Mutating a nanobody against a nitrite reductase subunit

The target is the assimilatory nitrite reductase [NAD(P)H] small subunit from Planctomycetota, or possibly one domain of it.

Target sequence: MSDSQANTNEPPETPANADEGDWLLAARITDDRPASDGKVKTISRQQIDAGEDFAIEVLLADRVIAVFRHAGSWYAIDGMCSHQGGPLADGVVRDGCVTCPWHGWQYDLATGIQLINRQPLQESFLIRQLADRIEIRLT

Starting nanobody, numbered sequentially along the chain: QVQLQESGGGLVQPGGSLRLSCAASGTIPKNGEMGWYRQAPGKERELVASIGNPNSLIYAESVEGRFTISRDNVKNTLYLQMNSLKPEDTAMYYCRDGSSGSWGQGTQVTVSS

Predicted structure:
């Protein structure tokens, strides 16, 4: 059989619903800037509304995830640089790419593809903004 | 010029579901923002949900947990699955392509007992 059905452009078997199940709380959105409680990061609604670029590092299911707000979009990628584990959330973001602060490896924020060797070295994840929180789906 | 055509609206009882579709007649960039907006009589048009790069989703508070946006880049179609519909969801629903700024003509959703 040709792969027509497998590649019907079949809607991927929607994992039961993109907005259900395996979504994990990554950060709260608050109107004030209270200190986080140490487990859940907070993000200022004012930063989002002002259109600021920023990044945070979160721990989800024992995985380090770098979360970026850049040019009005959200991104979530594996936060440990594939080269030697540098913290991508501390990297410089420009033109949709992050540069690791340790040795300068660069990755596309949307895909996790390393810019020089073109390999998908940093896994990227679904991320959603809701009224009072940001959630990430790891799988 | 991108043209957008919404479909799937209709009359439904409270608690029911509808699935809206928006077919685009041109190329939409894979990372280009697309969204659903709605306008009730006498109100301003408001964002319901948007999808930017394929991994980035935004939902309005009023639809959180009930609506799901998705897109099929092969069919060039944006979807809105609307569950647990309420009378306050009654509005004309519009599809928008952020890269071109184009709007569809709208599809009416009416939730009434």
């Amino acid at each position: 059989m040709s792969d027509s059905q497998a590649n019907t452009n079949e809607p991927p078997e929607t994992p039961a619903n993109a907005d259900e199940g395996d979504w994990l709380l990554a950060a709260r959105i608050t109107d004030d800037r209270p200190a986080s409680d140490g487990k859940v990061k907070t993000i200022s609604r004012q930063q989002i509304d002002a259109g600021e670029d920023f990044a945070i590092e979160v721990l989800l299911a024992d995985r380090v995830i770098a979360v970026f707000r850049h040019a009005g979009s959200w991104y979530a990628i594996d936060g440990m640089c594939s080269h030697q584990g540098g913290p991508l959330a501390d990297g410089v973001v420009r033109d949709g790419c992050v540069t690791c602060p340790w040795h300068g490896w660069q990755y596309d924020l949307a895909t996790g593809i390393q810019l020089i060797n073109r390999q998908p070295l940093q896994e990227s994840f679904l991320i959603r903004q809701l009224a009072d929180r940001i959630e990430i789906r790891l799988t | 010029q991108v043209q957008l055509q919404e479909s799937g609206g209709g009359l439904v009882q409270p608690g029911g579901s509808l699935r809206l579709s928006c077919a685009a007649s041109g190329t939409i960039p894979k990372n280009g923002e697309m969204g659903w907006y709605r306008q009730a009589p006498g109100k301003e048009r408001e964002l319901v949900a948007s999808i930017g790069n394929p991994n980035s989703l935004i939902y309005a508070e009023s639809v959180e947990g009930r609506f799901t946006i998705s897109r099929d880049n092969v069919k060039n179609t944006l979807y809105l699955q609307m569950n647990s519909l309420k009378p306050e969801d009654t509005a004309m629903y519009y599809c928008r392509d952020g890269s071109s700024g184009s709007w569809g003509q709208g599809t009416q959703v009416t939730v009434s007992s």

All structures and binding outcomes here are computed predictions rather than measurements.

The first variant changes the nanobody's Asn53, in CDR2, to Gln. Per the model, binding moves downward relative to the starting design, which remains the reference. Asn53 hydrogen-bonds to the backbone of the target's Trp74 and rests against its Tyr75. Gln offers the same amide on a longer arm, but the variant has no reliable placement, so its contacts cannot explain the loss.

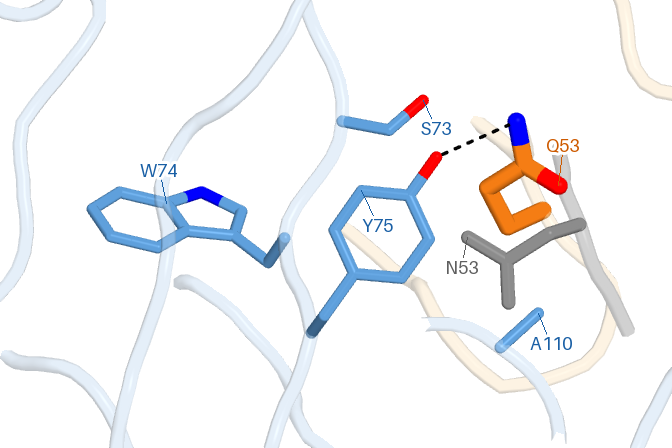
Asn53 to Gln near target Ser73, Trp74, Tyr75 and Ala110, with the old side chain gray, the new one orange and target residues blue. These views use one predicted model apiece and draw its polar contacts as dashes; the text counts only contacts that most of the models share.

Ser56 to Asp, also in CDR2, probably leaves the nanobody binding much less tightly. Ser56 lies against the target's Trp74 and hydrogen-bonds to its backbone. Asp is charged and cannot donate a hydrogen bond as a hydroxyl can, which may be why no dependable complex emerges.

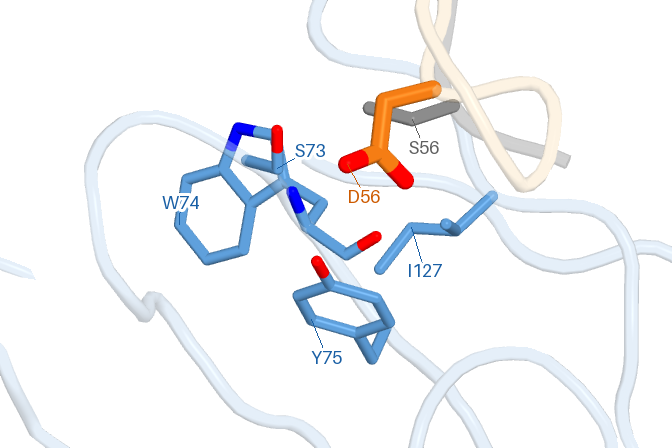
Ser56 to Asp, overlaid on the earlier pose, near target Ser73, Trp74, Tyr75 and Ile127.

Ile51 to Gln together with Asn53 to Gln is predicted to outperform the reference by a wide margin. The pose shifts, and Gln53 keeps the bond to the target's Trp74 and the contact with Tyr75 while also reaching Ala110 and bonding through its own backbone to Ser73. Neither Ile nor Gln at CDR2 position 51 touches the target steadily. Since Gln53 alone fared worse, Gln51 may help indirectly, perhaps by reshaping the loop. This pair becomes the reference.

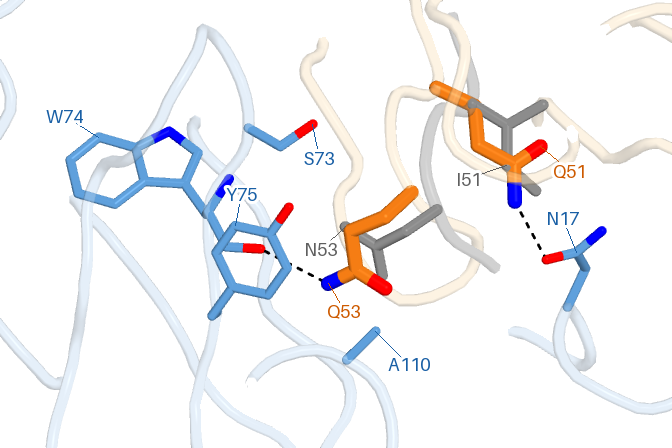
Ile51 to Gln and Asn53 to Gln near target Asn17, Ser73, Trp74, Tyr75 and Ala110.

Returning Gln53 to Asn, with Gln51 retained, sends modelled binding sharply downward. Asn touches the same target residues, Ser73, Trp74, Tyr75 and Ala110, though the pose moves and the bond to Ser73 now comes from its side chain. The contacts hardly explain so large a drop, but the gain evidently needs both glutamines, and both stay.

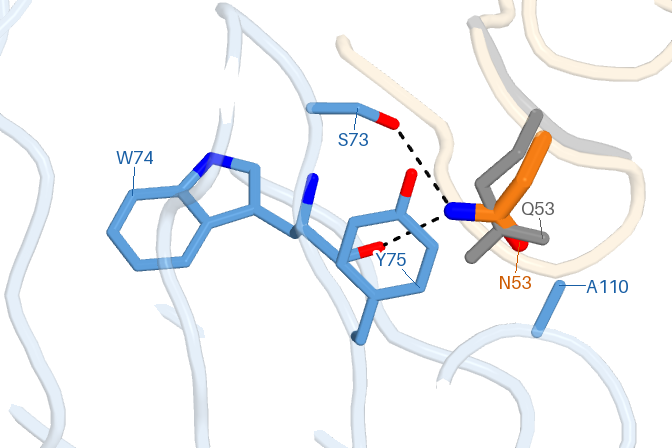
Gln53 to Asn near target Ser73, Trp74, Tyr75 and Ala110.

Gln53 to Phe is expected to leave the nanobody binding far more loosely. A ring could in principle stack on the target's Tyr75, but it lacks the amide that bonds to the Trp74 backbone. The model finds no trustworthy arrangement, suggesting that greasy bulk is a poor substitute here.

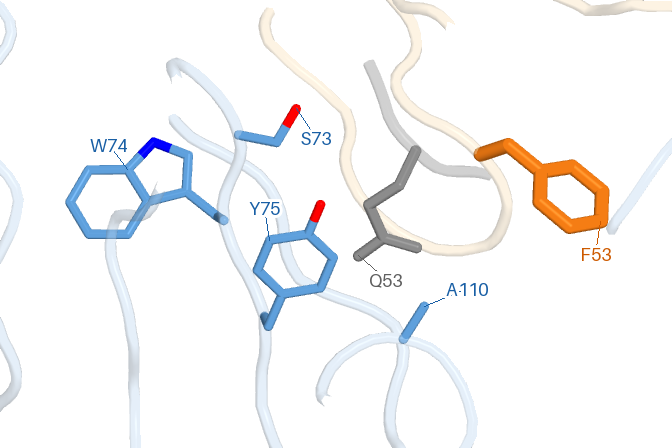
Gln53 to Phe near target Ser73, Tyr75, Trp74 and Ala110.

Tyr59 to Arg, at the end of CDR2, falls far short of the reference in the prediction. Tyr59 pairs backbone to backbone with the target's Gln129 and leans on Leu130. Arg trades the ring for a flexible positive chain close to the target's Arg128. The binding mode becomes uncertain, so lost packing and repulsion are only possible causes.

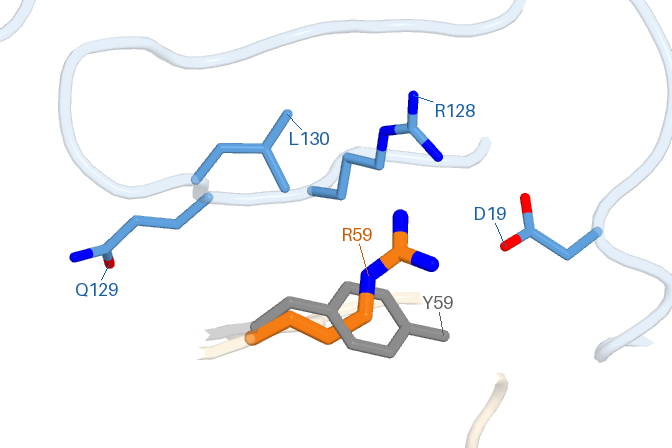
Tyr59 to Arg, overlaid on the earlier pose, near target Asp19, Arg128, Gln129 and Leu130.

After Asn55 to Phe, in CDR2, computed binding drops steeply. Asn55 sits against the target's Phe125 and Leu126 and pairs its backbone with Ile127. Such neighbours might seem to suit a ring, but the variant settles into no convincing pose, and the contacts leave the loss unexplained.

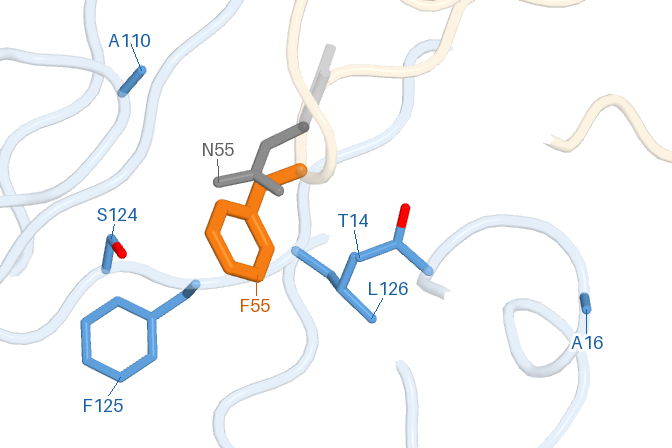
Asn55 to Phe near target Thr14, Ala110, Ser124, Phe125 and Leu126.

Leu57 to Met, in CDR2, probably tightens binding. Like Leu, Met pairs its backbone with the target's Ile127 and Gln129, as neighbouring strands do in a sheet, and lies along Arg128. In a shifted pose it also reaches the target's Trp23. A longer, unbranched hydrophobic chain may adapt better to this surface. Met57 joins the two glutamines in the reference.

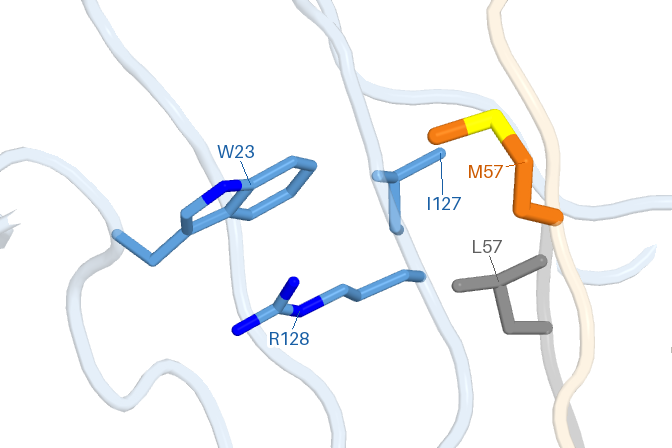
Leu57 to Met near target Trp23, Ile127 and Arg128.

Ser56 to Arg combined with Met57 to Trp is predicted to underperform the reference badly. The mutations remove the hydroxyl that bonds to the target's Trp74 and the pliable chain against its Trp23 and Arg128. Two large side chains may crowd the paired strands, but no clear complex forms and their effects cannot be separated.

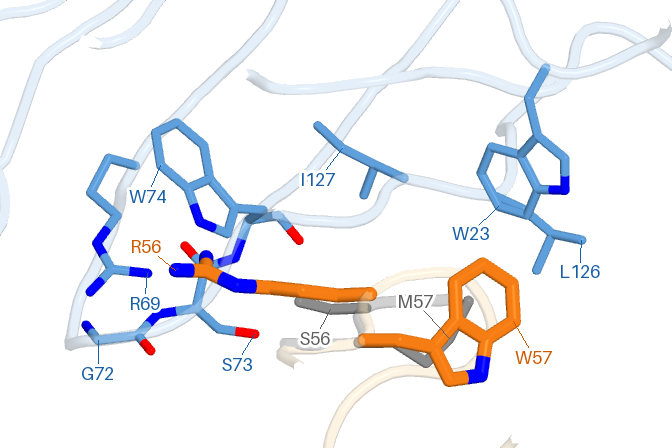
Ser56 to Arg and Met57 to Trp, overlaid on the earlier pose, near target Trp23, Arg69, Trp74 and Ile127.

Per the model, Gln53 to Arg moves binding a long way down. Gln53 fits against the target's Tyr75 and Ala110 while bonding to the Trp74 backbone. Arg can also donate hydrogen bonds, but it is longer and charged, and the variant cannot be placed reliably. The site appears selective about both length and chemistry.

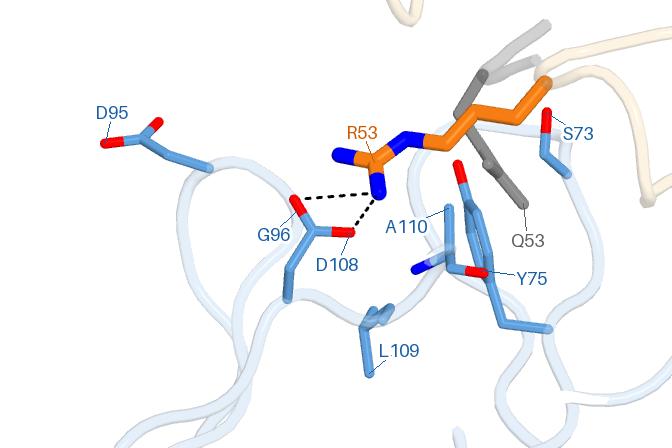
Gln53 to Arg near target Ser73, Tyr75, Asp108 and Ala110.

Ile58 to Val with Tyr59 to Trp, both in CDR2, likely weakens binding. Val58 still touches the target's Gln129, and Trp59 keeps the backbone pairing and the Leu130 contact while adding Arg128. However, the pose shifts and the nanobody's Met57 leaves Arg128. Its framework Glu64 also loses a hydrogen bond to the target's Ala131 backbone and a salt bridge to Arg133. These losses may outweigh the local gain.

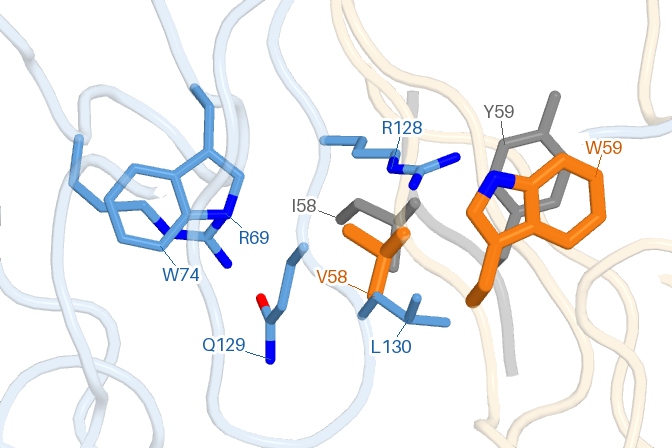
Ile58 to Val and Tyr59 to Trp near target Trp74, Arg128, Gln129 and Leu130.

Tyr59 to Trp alone trails the reference by a large predicted margin. The bigger ring meets the target's Arg128 but gives up Leu130. The nanobody's Glu64 again loses both bonds, and a new salt bridge from its Glu61 to the target's Arg133 apparently does not compensate. Trp59 thus seems the likelier culprit in the previous pair, with Val58 perhaps softening the damage.

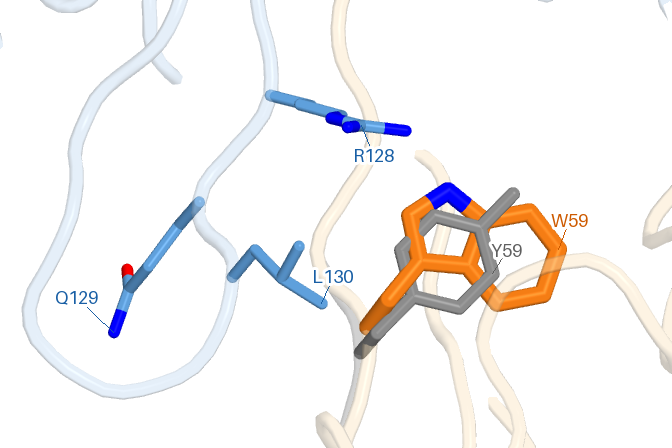
Tyr59 to Trp near target Arg128, Gln129 and Leu130.

With Asn55 to Asp and Tyr59 to Asn, modelled binding falls heavily. In the current reference, Asn55 hydrogen-bonds to the backbone of the target's Ala110, and Asp would lack its donor group. Asn59, meanwhile, offers little surface to the target's Leu130. Either could matter, and the pose is too uncertain to tell.

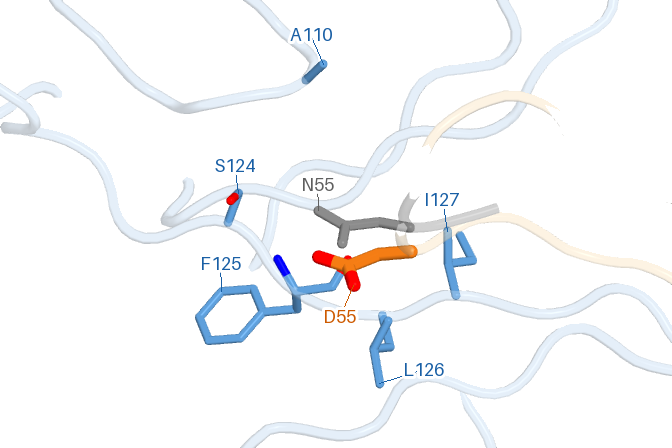
Asn55 to Asp, overlaid on the earlier pose, near target Ala110, Phe125, Leu126 and Ile127.

Asn55 to Tyr plus Ser56 to Val probably leaves the nanobody holding on much more weakly. Tyr replaces the amide that bonds to the target's Ala110, and Val removes the hydroxyl that bonds to its Trp74. No credible complex results, and this variant alone cannot assign the loss to either mutation.

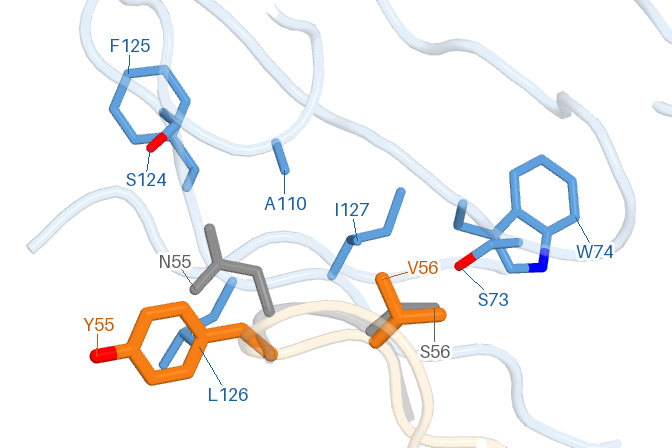
Asn55 to Tyr and Ser56 to Val, overlaid on the earlier pose, near target Trp74, Ala110, Phe125 and Leu126.

Gly52 to Asn, in CDR2, paired with Tyr59 to Arg is computed to stand far below the reference. Gly52 only grazes the target's Ser73, while Tyr59 covers its Leu130. The variant has no well-defined pose. Arg59 already did poorly alone, so little can be learned about Asn52 except that it provides no rescue.

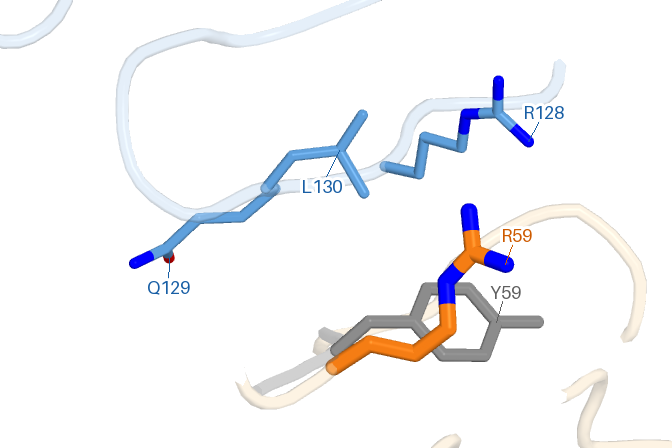
Tyr59 to Arg, overlaid on the earlier pose, beside target Arg128, Gln129 and Leu130.

Ser56 to Tyr with Ile58 to Ser lowers predicted binding greatly. Tyr56 spreads over the target's Ser73, Trp74 and Ile127 but loses the bond to the Trp74 backbone, while Ser58 gains one to the Gln129 backbone. The pose shifts, pulling the nanobody's Met57 off the target's Trp23 and its Tyr59 away from Gln129 and Leu130. The new contacts seem to come at the expense of the strand pairing.

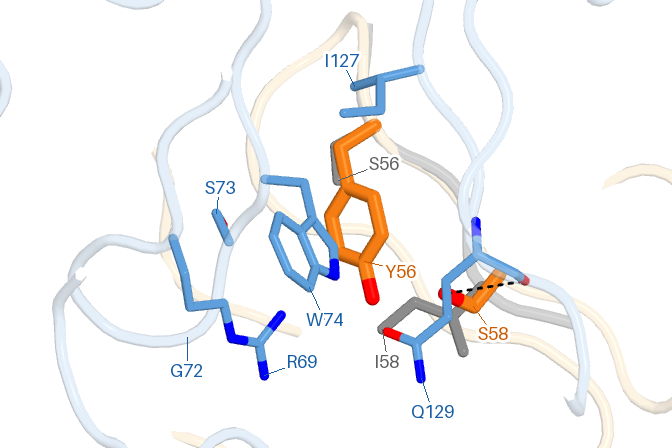
Ser56 to Tyr and Ile58 to Ser near target Ser73, Trp74, Ile127 and Gln129.

Asn55 to Tyr on its own is expected to make binding tighter. Tyr gives up the bond to the target's Ala110, keeps Phe125, Leu126 and the Ile127 pairing, and adds Ser124 along with Pro11 and Pro15 of the N-terminal segment. In the shifted pose, the nanobody's Lys30, Gln51 and Pro54 engage the target's Glu10, Thr14 and Pro11 respectively, though Met57 leaves Trp23. Aromatic rings sit well against prolines, but Phe did poorly here in an earlier reference, so the hydroxyl or the accompanying Met57 may matter. The result also points to Val56 as the problem in the earlier pair. Tyr55 enters the reference.

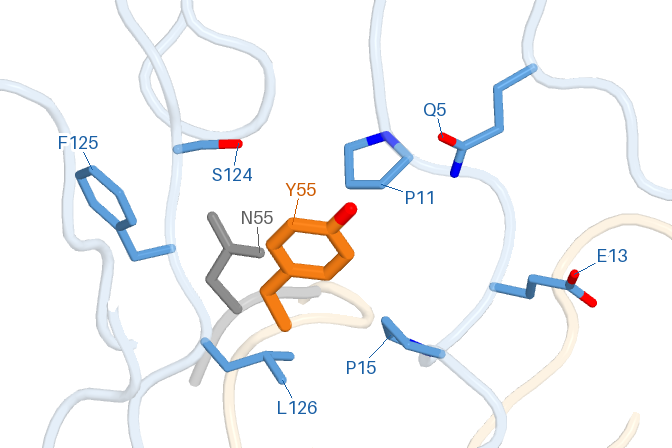
Asn55 to Tyr, with the old binder overlaid on the new pose, near target Pro11, Pro15, Ser124, Phe125 and Leu126.

Met57 to Glu underperforms this reference severely in the model. Met57 now lies against the target's Leu126 and Arg128. Glu might be expected to pair with that arginine, yet no reliable complex appears. The position seems to need hydrophobic contact more than an opposite charge.

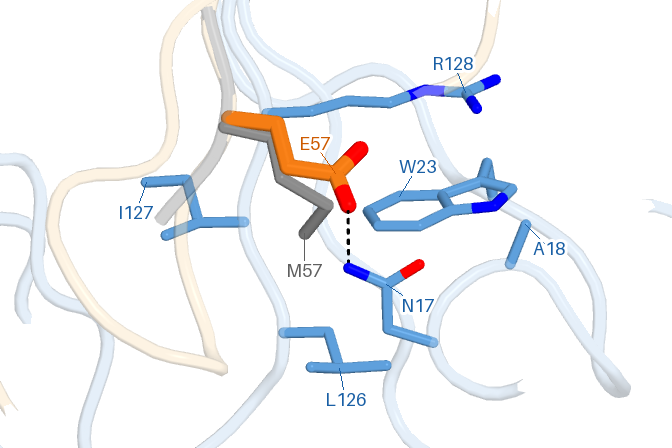
Met57 to Glu near target Trp23, Leu126, Ile127 and Arg128.

The best design overall carries Ile51 to Gln, Asn53 to Gln, Asn55 to Tyr and Leu57 to Met. It is predicted to bind far better than the starting nanobody, through a confidently modelled interface.

Final sequence: QVQLQESGGGLVQPGGSLRLSCAASGTIPKNGEMGWYRQAPGKERELVASQGQPYSMIYAESVEGRFTISRDNVKNTLYLQMNSLKPEDTAMYYCRDGSSGSWGQGTQVTVSS

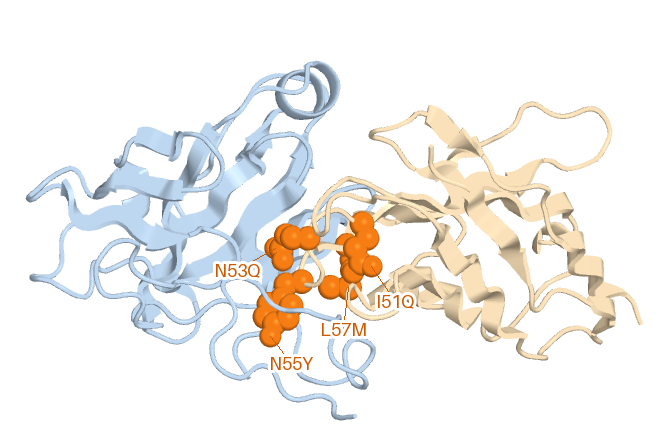
The final complex, with the target pale blue, the nanobody pale orange and the side chains that differ from the start as orange spheres.

Against this target, the predictions favor a CDR2 whose backbone at positions 55, 57 and 59 pairs with the target's Ile127 and Gln129. Along that stretch they prefer Tyr55 between the target's Phe125 and its N-terminal prolines, flexible hydrophobic Met57 against Leu126 and Arg128, and Tyr59 over Leu130. Beside the target's Trp74 they favor a small hydroxyl at nanobody position 56 and a neutral Gln at 53, provided Gln51 accompanies it. The framework's Glu64 salt bridge to the target's Arg133 also appears worth preserving.

The predictions argue against charged side chains at positions 53, 56, 57 and 59, Phe at 53, and Trp at 59, and every variant that replaces Ser56 fares much worse. They also discourage gaining local contacts at the cost of the strand pairing, or judging a mutation without regard to its neighbours.